Editing a minibinder against Bgt-3879

The binder covered a broad, mostly hydrophobic surface of Bgt-3879, a protein from the wheat powdery mildew fungus Blumeria graminis f. sp. tritici. Helices supplied the nonpolar and aromatic middle of this site, and the N-terminal stretch and nearby loops offered backbone groups for hydrogen bonding. A few lysine and arginine side chains added positive charge.

Target sequence: MPLVYMPALRESISRPLEMDEKNLIYSLCALTSTHMSGKIIVAPGPQSWDTAGRFFLDQCISVRQSYDFVEDKSLSAVISSYFVSTAFFELNQNRKSWYYLREALTMGQDLGFHDESSYVDLSPEEALCHRRTFWILYVTERYVSFDPSTKNLP

Starting binder sequence: DDDDDDDDDEEEKEAKKLDKFFSSDEFKDYLKELKEETPGFSNTIVDLDDDDVEDFSDLFLKAVEER

Backbone model:
């Protein structure tokens, strides 16, 4: 099961977006764009996939200044920070990538990802989503920290 | 002031260009390539089956609109 559930996104875009929805959607659009880095854009559009990625990253960071993002204790906020980190990694901006990875880990800790008691109030499906997200963060941090040859790891 | 008109025209031209690109078959073909060439994206980030390509295009268009 992927980190983002498309039917939930479809519901969000059927109406004006809330700031936390903008945060997740901009970060997803940024990561999708940077995943296409190196592909040539022939038609009129963004100059490159890296340019598109930076556009959405700028929007994501800007919206975080428009609402109380620091108090957003949601799994979506953790996921968005992970997407921002990965997008910067794919743009070869390693310092920014590390910063946002630490942000995602810090926010995950605030949700209690290390404490089994944090899962008891969650439905089985919610708990699965939390565990998968926190596992991905854990693996990403350890592999980037211990083995530079795994920099291609998402 | 006339300088504001020039800035508005440039911003609107860029927005129309992005709208046209993200609704295009070219963009949707890039999404299909992403699915086929990078299966980890669909398995980890967000599923891009055939029906989801249209929804993903709509997602990008909404993001540009709400900027």
């Amino acid at each position: 099961m992927p980190l983002v559930y498309m039917p939930a996104l479809r519901e969000s875009i059927s109406r004006p977006l809330e700031m936390d929805e903008k945060n997740l959607i901009y970060s997803l659009c940024a990561l999708t764009s940077t995943h296409m880095s190196g592909k040539i854009i022939v038609a009129p559009g963004p100059q490159s996939w890296d340019t598109a990625g930076r556009f959405f990253l700028d929007q994501c960071i800007s919206v975080r200044q428009s609402y109380d993002f620091v108090e957003d204790k949601s799994l979506s906020a953790v996921i968005s920070s992970y997407f921002v980190s990965t997008a910067f990694f794919e743009l070869n901006q390693n310092r920014k990538s590390w910063y946002y990875l630490r942000e995602a880990l810090t926010m995950g800790q605030d949700l209690g990802f290390h404490d089994e008691s944090s899962y008891v109030d969650l439905s089985p499906e919610e708990a699965l989503c939390h565990r998968r997200t926190f596992w991905i963060l854990y693996v990403t941090e350890r592999y980037v920290s211990f083995d530079p040859s795994t920099k291609n790891l998402p | 002031d006339d300088d504001d008109d020039d800035d508005d025209d440039e911003e609107e031209k860029e927005a129309k260009k992005l709208d046209k690109f993200f609704s295009s078959d070219e963009f949707k073909d890039y999404l299909k390539e992403l699915k086929e060439e990078t299966p980890g994206f669909s398995n980890t980030i967000v599923d891009l089956d055939d029906d989801d390509v249209e929804d993903f295009s709509d997602l990008f268009l909404k993001a540009v609109e709400e900027r």

The binder had 67 residues and met the target through four helices. Every structure and outcome described here was computed, and none was measured. In each round, a script applied several edits to the current lead, initially the starting design, and the variant was compared with that lead.

Round 1. F21S + F27K + S42V + A63M. Binder Phe21 lay against target Ile41, Gly45, Pro46 and Trp49, and Phe27 shared that tryptophan. Ser42 grazed target Pro2, and Ala63 met target Tyr26 and Phe56. Predicted affinity fell sharply. The variant could not be placed reliably, perhaps because two rings covering target Trp49 had given way to polar side chains.

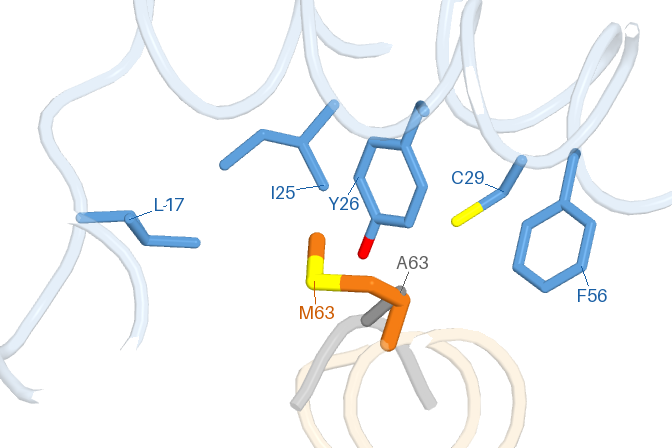
A63M beside target Ile25, Tyr26 and Phe56, with the old side chain gray, the new one orange and target residues blue. Dashes in these pictures mark polar contacts in a single prediction; the text counts only contacts that most of the models share.

Round 2. E37D + D52V + F60L + A63M. Binder Glu37 and Asp52 formed salt bridges with target Lys39 and Arg10, respectively. Phe60 touched target Cys29, Thr32 and Phe56, and Ala63 touched target Tyr26 and Phe56. The result was a large predicted loss. No dependable complex emerged, so disruption of the salt bridges was only a possible explanation.

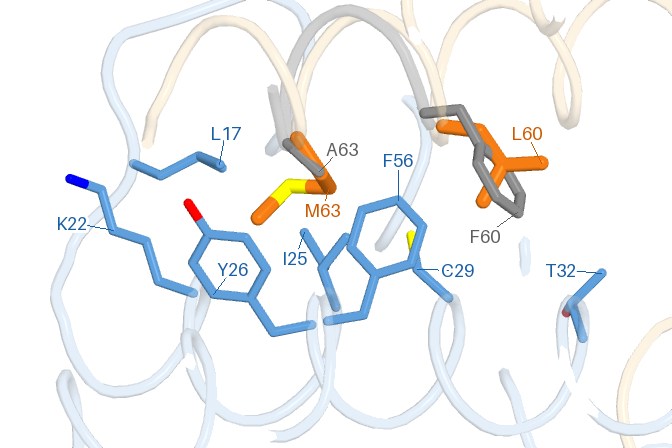
A63M and F60L among target Tyr26, Cys29, Thr32 and Phe56.

Round 3. K17I + A63I. Binder Lys17 rested on target Pro44 and Gly45, and Ala63 on target Tyr26 and Phe56. Predicted affinity rose, and this variant became the current lead. Ile17 kept only the glycine contact, while Ile63 added target Lys22 and Ile25 and a backbone hydrogen bond to Tyr26. Binder Asn43 and Asp47 also gained backbone bonds with target Met1 and Val4. Fuller packing by the branched Ile63 probably helped, though neither edit was tested alone.

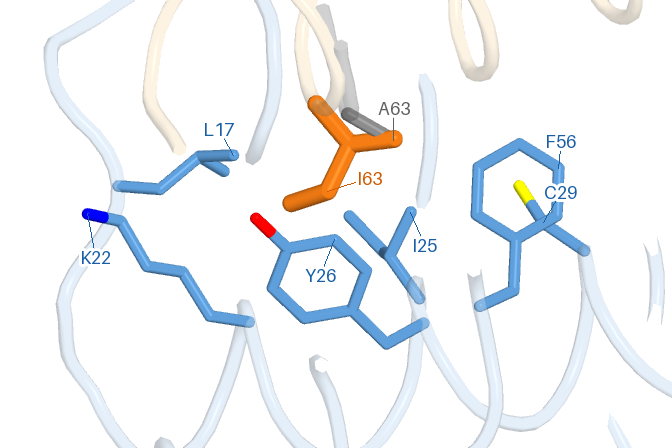
A63I with target Lys22, Ile25, Tyr26 and Phe56.

Round 4. E26F + I45V + E66R + R67K. Binder Glu26 touched target Ala43, and Ile45 met target Leu3, Val4, Leu31 and Phe83. Glu66 hydrogen-bonded to target Leu17 and Lys22, and Arg67 leaned on target Phe55. The variant came out far behind in the prediction. Phe26 broadened its contacts and Val45 preserved the old ones, but Arg66 and Lys67 disengaged, suggesting that the binder's C-terminal end had lost its hold.

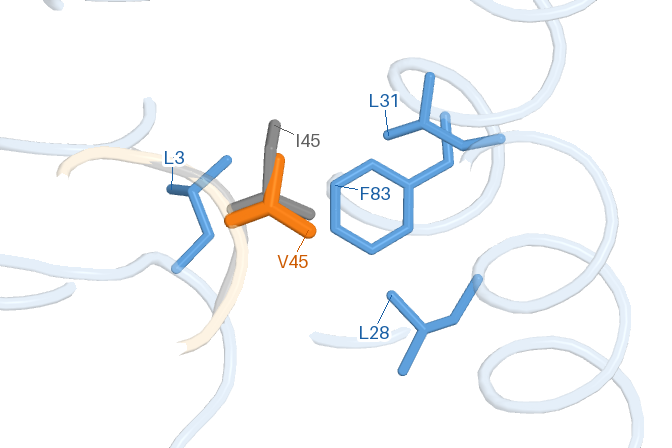
I45V near target Leu3, Leu28, Leu31 and Phe83.

Round 5. Y30Q + E36D + V46F + F60M. Binder Tyr30 lay against target Met36, Lys39 and Trp49 and bonded to the Ile40 backbone, while Glu36 had no stable partner. Val46 touched target Met6, and Phe60 touched target Cys29, Thr32 and Phe56. The combination was predicted to be damaging. Phe46 reached further and Met60 lost target Thr32. Gln30 kept the backbone bond but exchanged packing with target Met36 and Trp49 for a hydrogen bond to the tryptophan, plausibly a poor trade on a nonpolar patch.

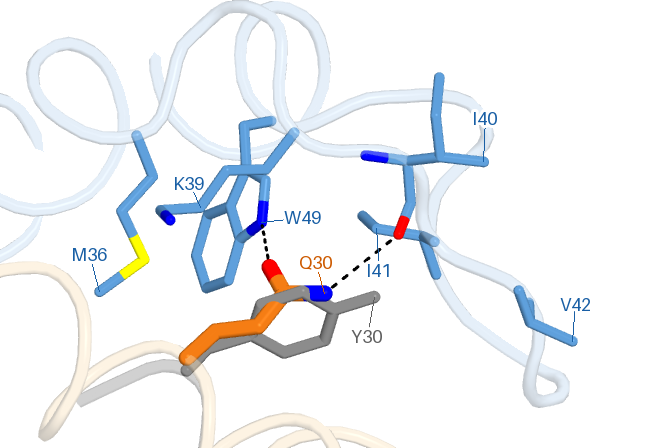
Y30Q beside target Met36, Lys39, Ile40 and Trp49.

Round 6. F41Q + D55Y. Binder Phe41 covered target Thr32 and His35, and Asp55 paired with target Arg10. Predicted affinity dropped steeply. The model found no convincing arrangement, possibly because an aromatic contact and a salt bridge had been removed together.

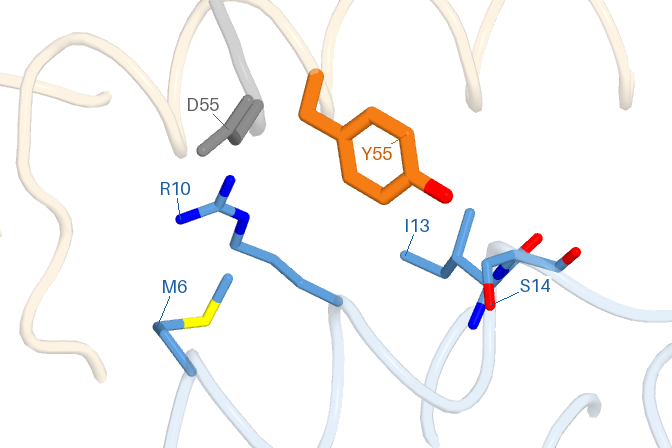
D55Y near target Met6, Arg10 and Ile13.

Round 7. L31M + E66R. Binder Leu31 only brushed target Thr32 and Met36, whereas Glu66 bonded to target Leu17 and Lys22. A large predicted loss followed. Met31 settled against target Thr32, but Arg66 made no lasting contact and binder Arg67 left target Phe55. As in round 4, a positive charge introduced near target Lys22 may have loosened the helix end.

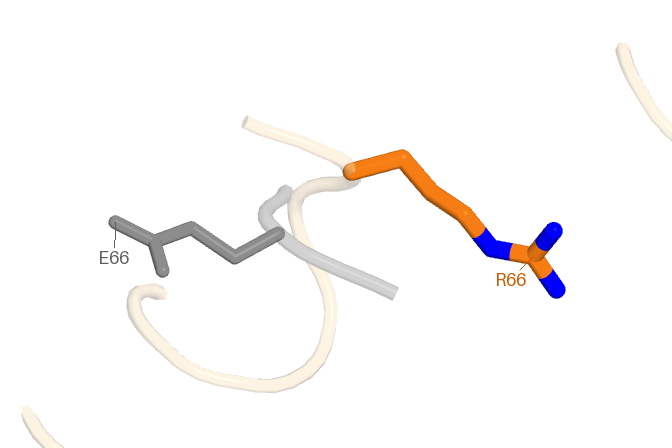
E66R, with the old binder laid onto the new pose and no target residue near enough to draw.

Round 8. F21V + N43W + L59I + R67M. Binder Phe21 sat against target Trp49 and the preceding loop, and Asn43 bonded to target Met1. Leu59 touched target Leu9, Ile13 and Ile25, and Arg67 touched target Phe55. These edits were predicted to be severely damaging. The binder shifted, leaving Val21 without a partner and Ile59 with only target Ile13. Trp43 kept its backbone bond and Met67 gained contacts, but these apparently could not replace the lost hydrophobic packing.

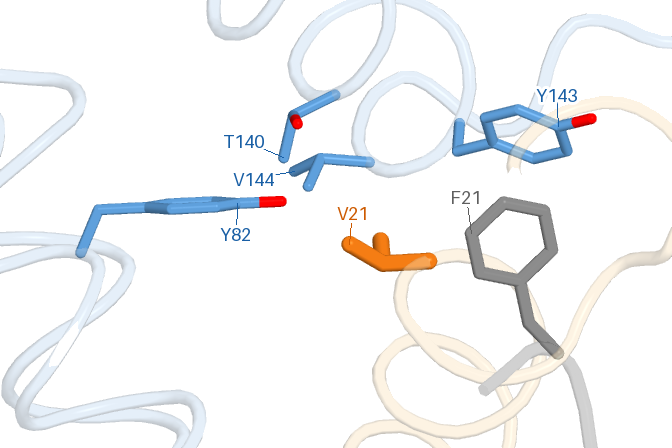
F21V with target Tyr82, Thr140, Tyr143 and Val144, the old binder laid onto the new pose.

Round 9. I17S + L59Y. Binder Ile17 touched target Gly45, and Leu59 nestled among target Leu9, Ile13 and Ile25. The prediction put this variant far behind the current lead. Its position on the target was uncertain. Tyrosine may have been too bulky and polar for that aliphatic patch, although Ser17 could also have contributed.

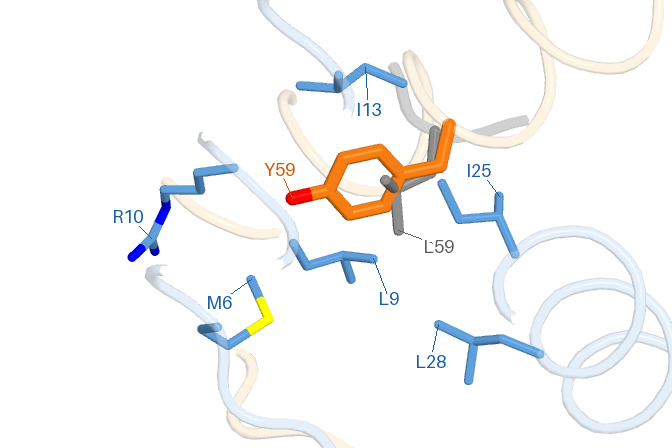
L59Y among target Leu9, Ile13, Ile25 and Leu28.

Round 10. L18Y + D47I + D52F + K62F. Binder Leu18 met target Pro46 and Phe55, and Asp47, in a loop, bonded to the backbone of target Val4 and Met6. Asp52 paired with target Arg10, and Lys62 bonded to the backbone of target Ile13 and Arg15. Predicted affinity fell heavily. No reliable complex formed in the model, perhaps because nonpolar replacements could not supply the side-chain hydrogen bonds or the salt bridge.

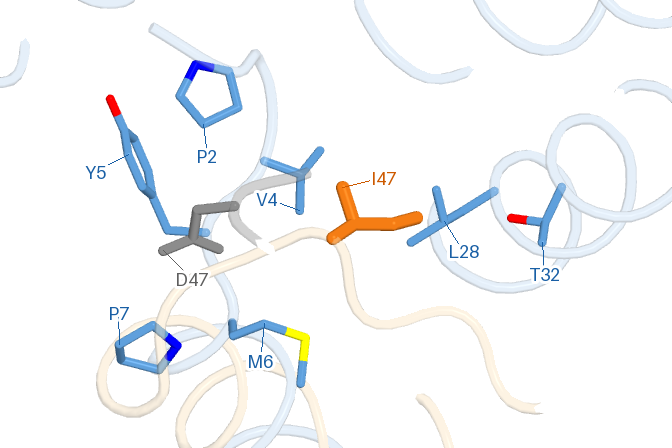
D47I near target Val4, Tyr5 and Met6, with the variant laid onto the earlier design's pose.

Round 11. Y30F + I45V + D58K + F60M. Binder Tyr30 engaged target Met36, Lys39, Ile40 and Trp49, and the Ile45 side chain met target Leu31 and Phe83. Asp58 skimmed target Ile13, and Phe60 touched target Cys29, Thr32 and Phe56. The set was predicted to be tolerated, with little change, and was not carried forward. Val45 and Met60 retained most contacts, and Lys58 stayed peripheral. Phe30 kept its packing without the hydrogen bond, hinting that the ring mattered more than the hydroxyl.

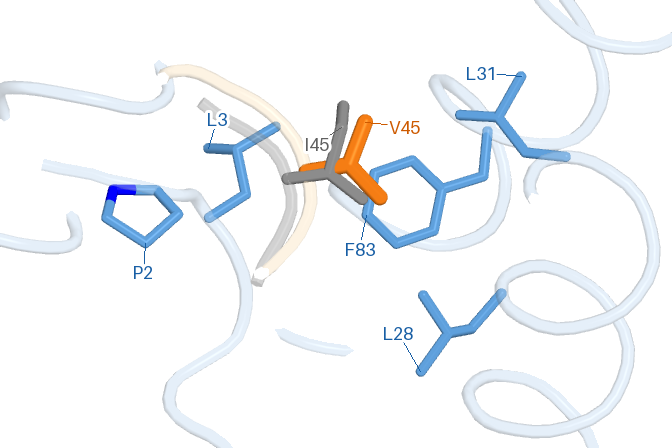
I45V beside target Pro2, Leu3, Leu31 and Phe83.

Round 12. E14Y + Y30M + L59M + F60H. Binder Glu14 grazed target Phe55, and Tyr30 covered target Met36 and Trp49. Leu59 met target Leu9, Ile13 and Ile25, and Phe60 met target Cys29, Thr32 and Phe56. The predicted loss was large. No trustworthy placement remained, but the missing ring at position 30 and a polar histidine in a hydrophobic site were both plausible causes.

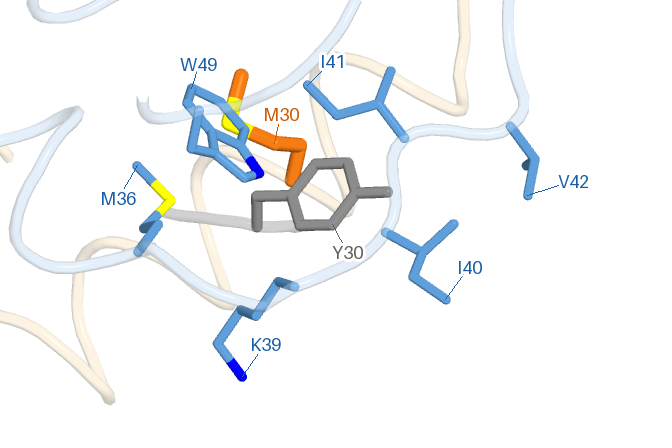
Y30M near target Met36, Lys39 and Trp49, with the variant laid onto the earlier design's pose.

Round 13. Y30Q + I45V + V46F + I63A. Binder Tyr30 lay on target Met36 and Trp49, Ile45 on target Leu31 and Phe83, and Val46 on target Met6. Ile63 spanned target Lys22, Ile25, Tyr26 and Phe56. Predicted affinity fell. Gln30 again hydrogen-bonded to target Trp49, Val45 and Phe46 made only glancing contact, and Ala63 lost target Lys22 and Ile25. Thinner packing in several places probably contributed.

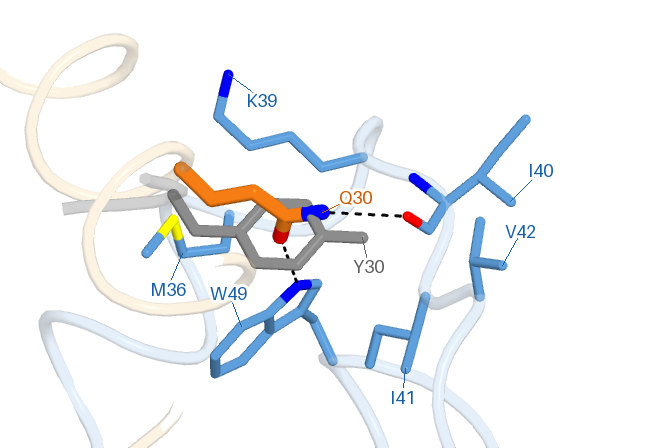
Y30Q with target Met36, Ile40 and Trp49.

Round 14. D47G + D58Y. Binder Asp47 touched target Pro2 and Tyr5 and bonded to target Val4 and Met6, while Asp58 scarcely reached target Ile13. The pair came out far behind in the prediction. Tyr58 made firmer contact with that isoleucine, but Gly47 only brushed target Pro2. A flexible glycine may have released the binder's loop from the target's N-terminal stretch.

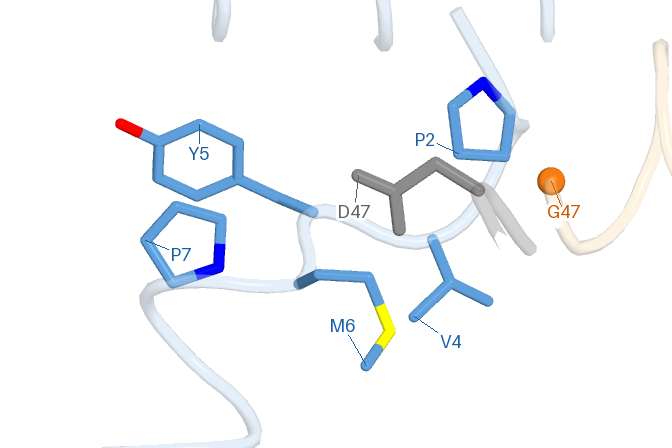
D47G alongside target Pro2, Val4, Tyr5 and Met6.

Round 15. F22Y + F60D. Binder Phe22 and Phe60 both touched target Phe56, and Phe60 also met target Cys29 and Thr32. This was predicted to be highly damaging. The model did not settle on a binding mode. Burying a charged aspartate was a likely cost, though the added hydroxyl of Tyr22 could not be excluded.

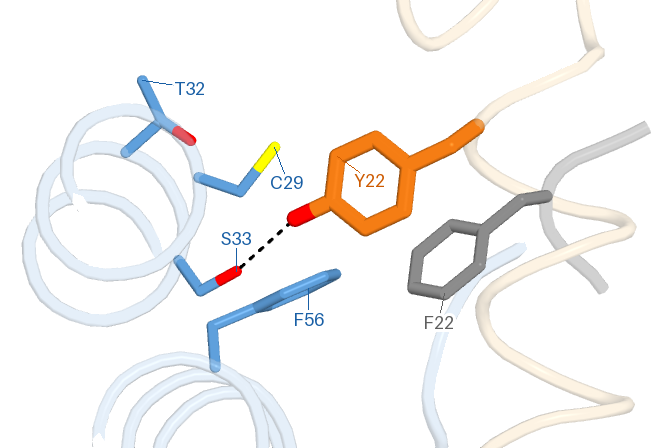
F22Y near target Cys29, Thr32, Ser33 and Phe56.

Round 16. E37V + F41L + S42Q + F56Y. Binder Glu37 paired with target Lys39, Phe41 covered target Thr32 and His35, and Ser42 grazed target Pro2. The binder's own Phe56 met target Met6, Leu28 and Thr32. Predicted affinity declined sharply. Val37 lost the salt bridge, Leu41 kept only the histidine contact, and Gln42 remained marginal. Tyr56 hydrogen-bonded to target Thr32 but left Met6. These losses, along with lost contacts at binder Asp47, probably added up.

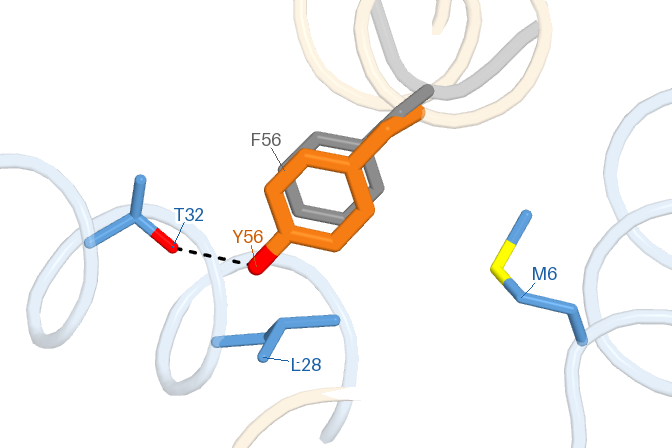
Binder F56Y beside target Met6, Leu28 and Thr32.

Round 17. Y30Q + D47G. Binder Tyr30 rested on target Met36, Lys39 and Trp49, and Asp47 held the backbone of target Val4 and Met6. The outcome was a predicted loss. Gln30 replaced tryptophan packing with a hydrogen bond, Gly47 nearly lost contact, and binder Ile45 gave up its bond to target Val4, again suggesting a loosened loop. The contacts did not explain why the loss was milder than in round 14.

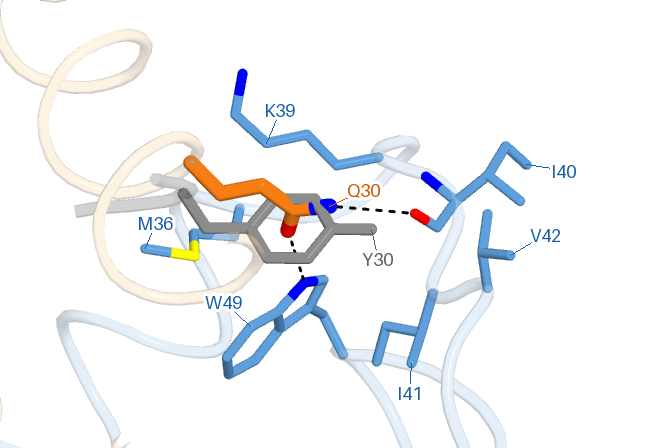
Y30Q among target Met36, Lys39, Ile40 and Trp49.

Round 18. E37D + D47E. Binder Glu37 formed a salt bridge with target Lys39, and Asp47 fitted along target Pro2, Val4, Tyr5 and Met6. Predicted affinity fell steeply, even though both charges were preserved. Each new residue made only faint contact. Length seemed to matter, with Asp37 perhaps too short to reach and Glu47 too long to fit.

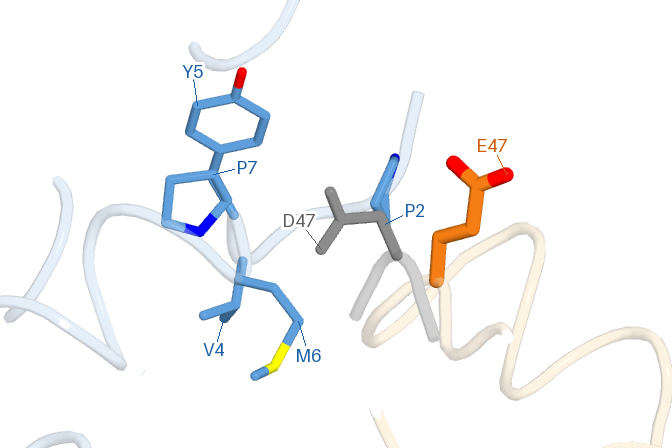
D47E next to target Pro2, Val4, Tyr5 and Met6.

Round 19. E26S + I45V + F60M + L61A. Binder Glu26 touched target Ala43, and Ile45 met target Leu3, Val4, Leu31 and Phe83. Phe60 touched target Cys29, Thr32 and Phe56, while Leu61 had no regular partner. The variant came out ahead in the prediction and became the current lead. Ser26 made little contact and Ala61 none, Val45 lost the bond to target Leu3, and Met60 lost target Thr32. Elsewhere, binder Tyr30 gained a bond to the backbone of target Val42, Val46 reached target Val4, and Ile63 reached target Leu17. These adjustments may have helped, but they did not clearly explain the gain or single out an edit.

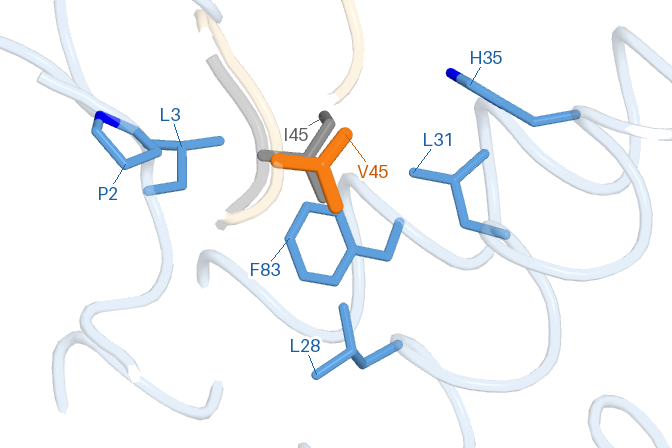
I45V with target Leu3, Leu31, His35 and Phe83.

The best design overall in the predictions carried K17I + A63I from round 3 and E26S + I45V + F60M + L61A from round 19.

Final binder sequence: DDDDDDDDDEEEKEAKILDKFFSSDSFKDYLKELKEETPGFSNTVVDLDDDDVEDFSDLMAKIVEER

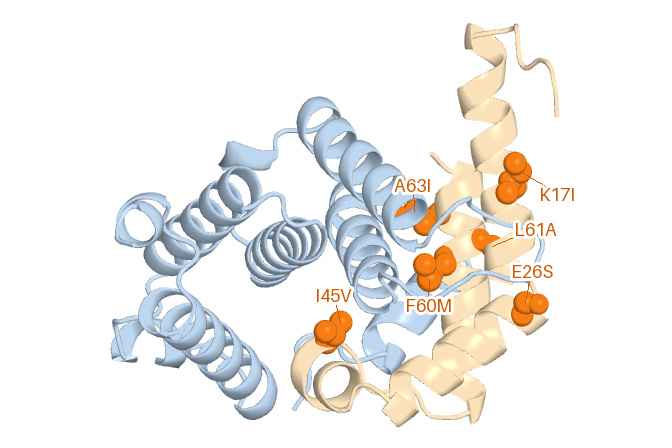
The whole final complex, with the target pale blue, the binder pale orange and side chains that differ from the start as orange spheres.

For this target, the predictions favored broad hydrophobic coverage, although the grouped edits left each positional preference an inference. Aromatic rings at binder positions 21, 27 and 30 covered target Trp49, and binder Phe41 and Phe56 sat around target Thr32. On the binder's fourth helix, the favored residues were leucine at 59, phenylalanine or methionine at 60, and isoleucine at 63. Either isoleucine or valine at 45 suited target Leu31 and Phe83.

The predictions also favored polar side chains of suitable reach and charge: binder Glu37 for target Lys39, Asp52 and Asp55 for target Arg10, and Asp47, Lys62 and Glu66 for the target's backbone. They argued against combinations that removed the aromatic rings, put polar residues at binder positions 59 or 60, replaced Asp47, shortened Glu37 or reversed the charge of Glu66.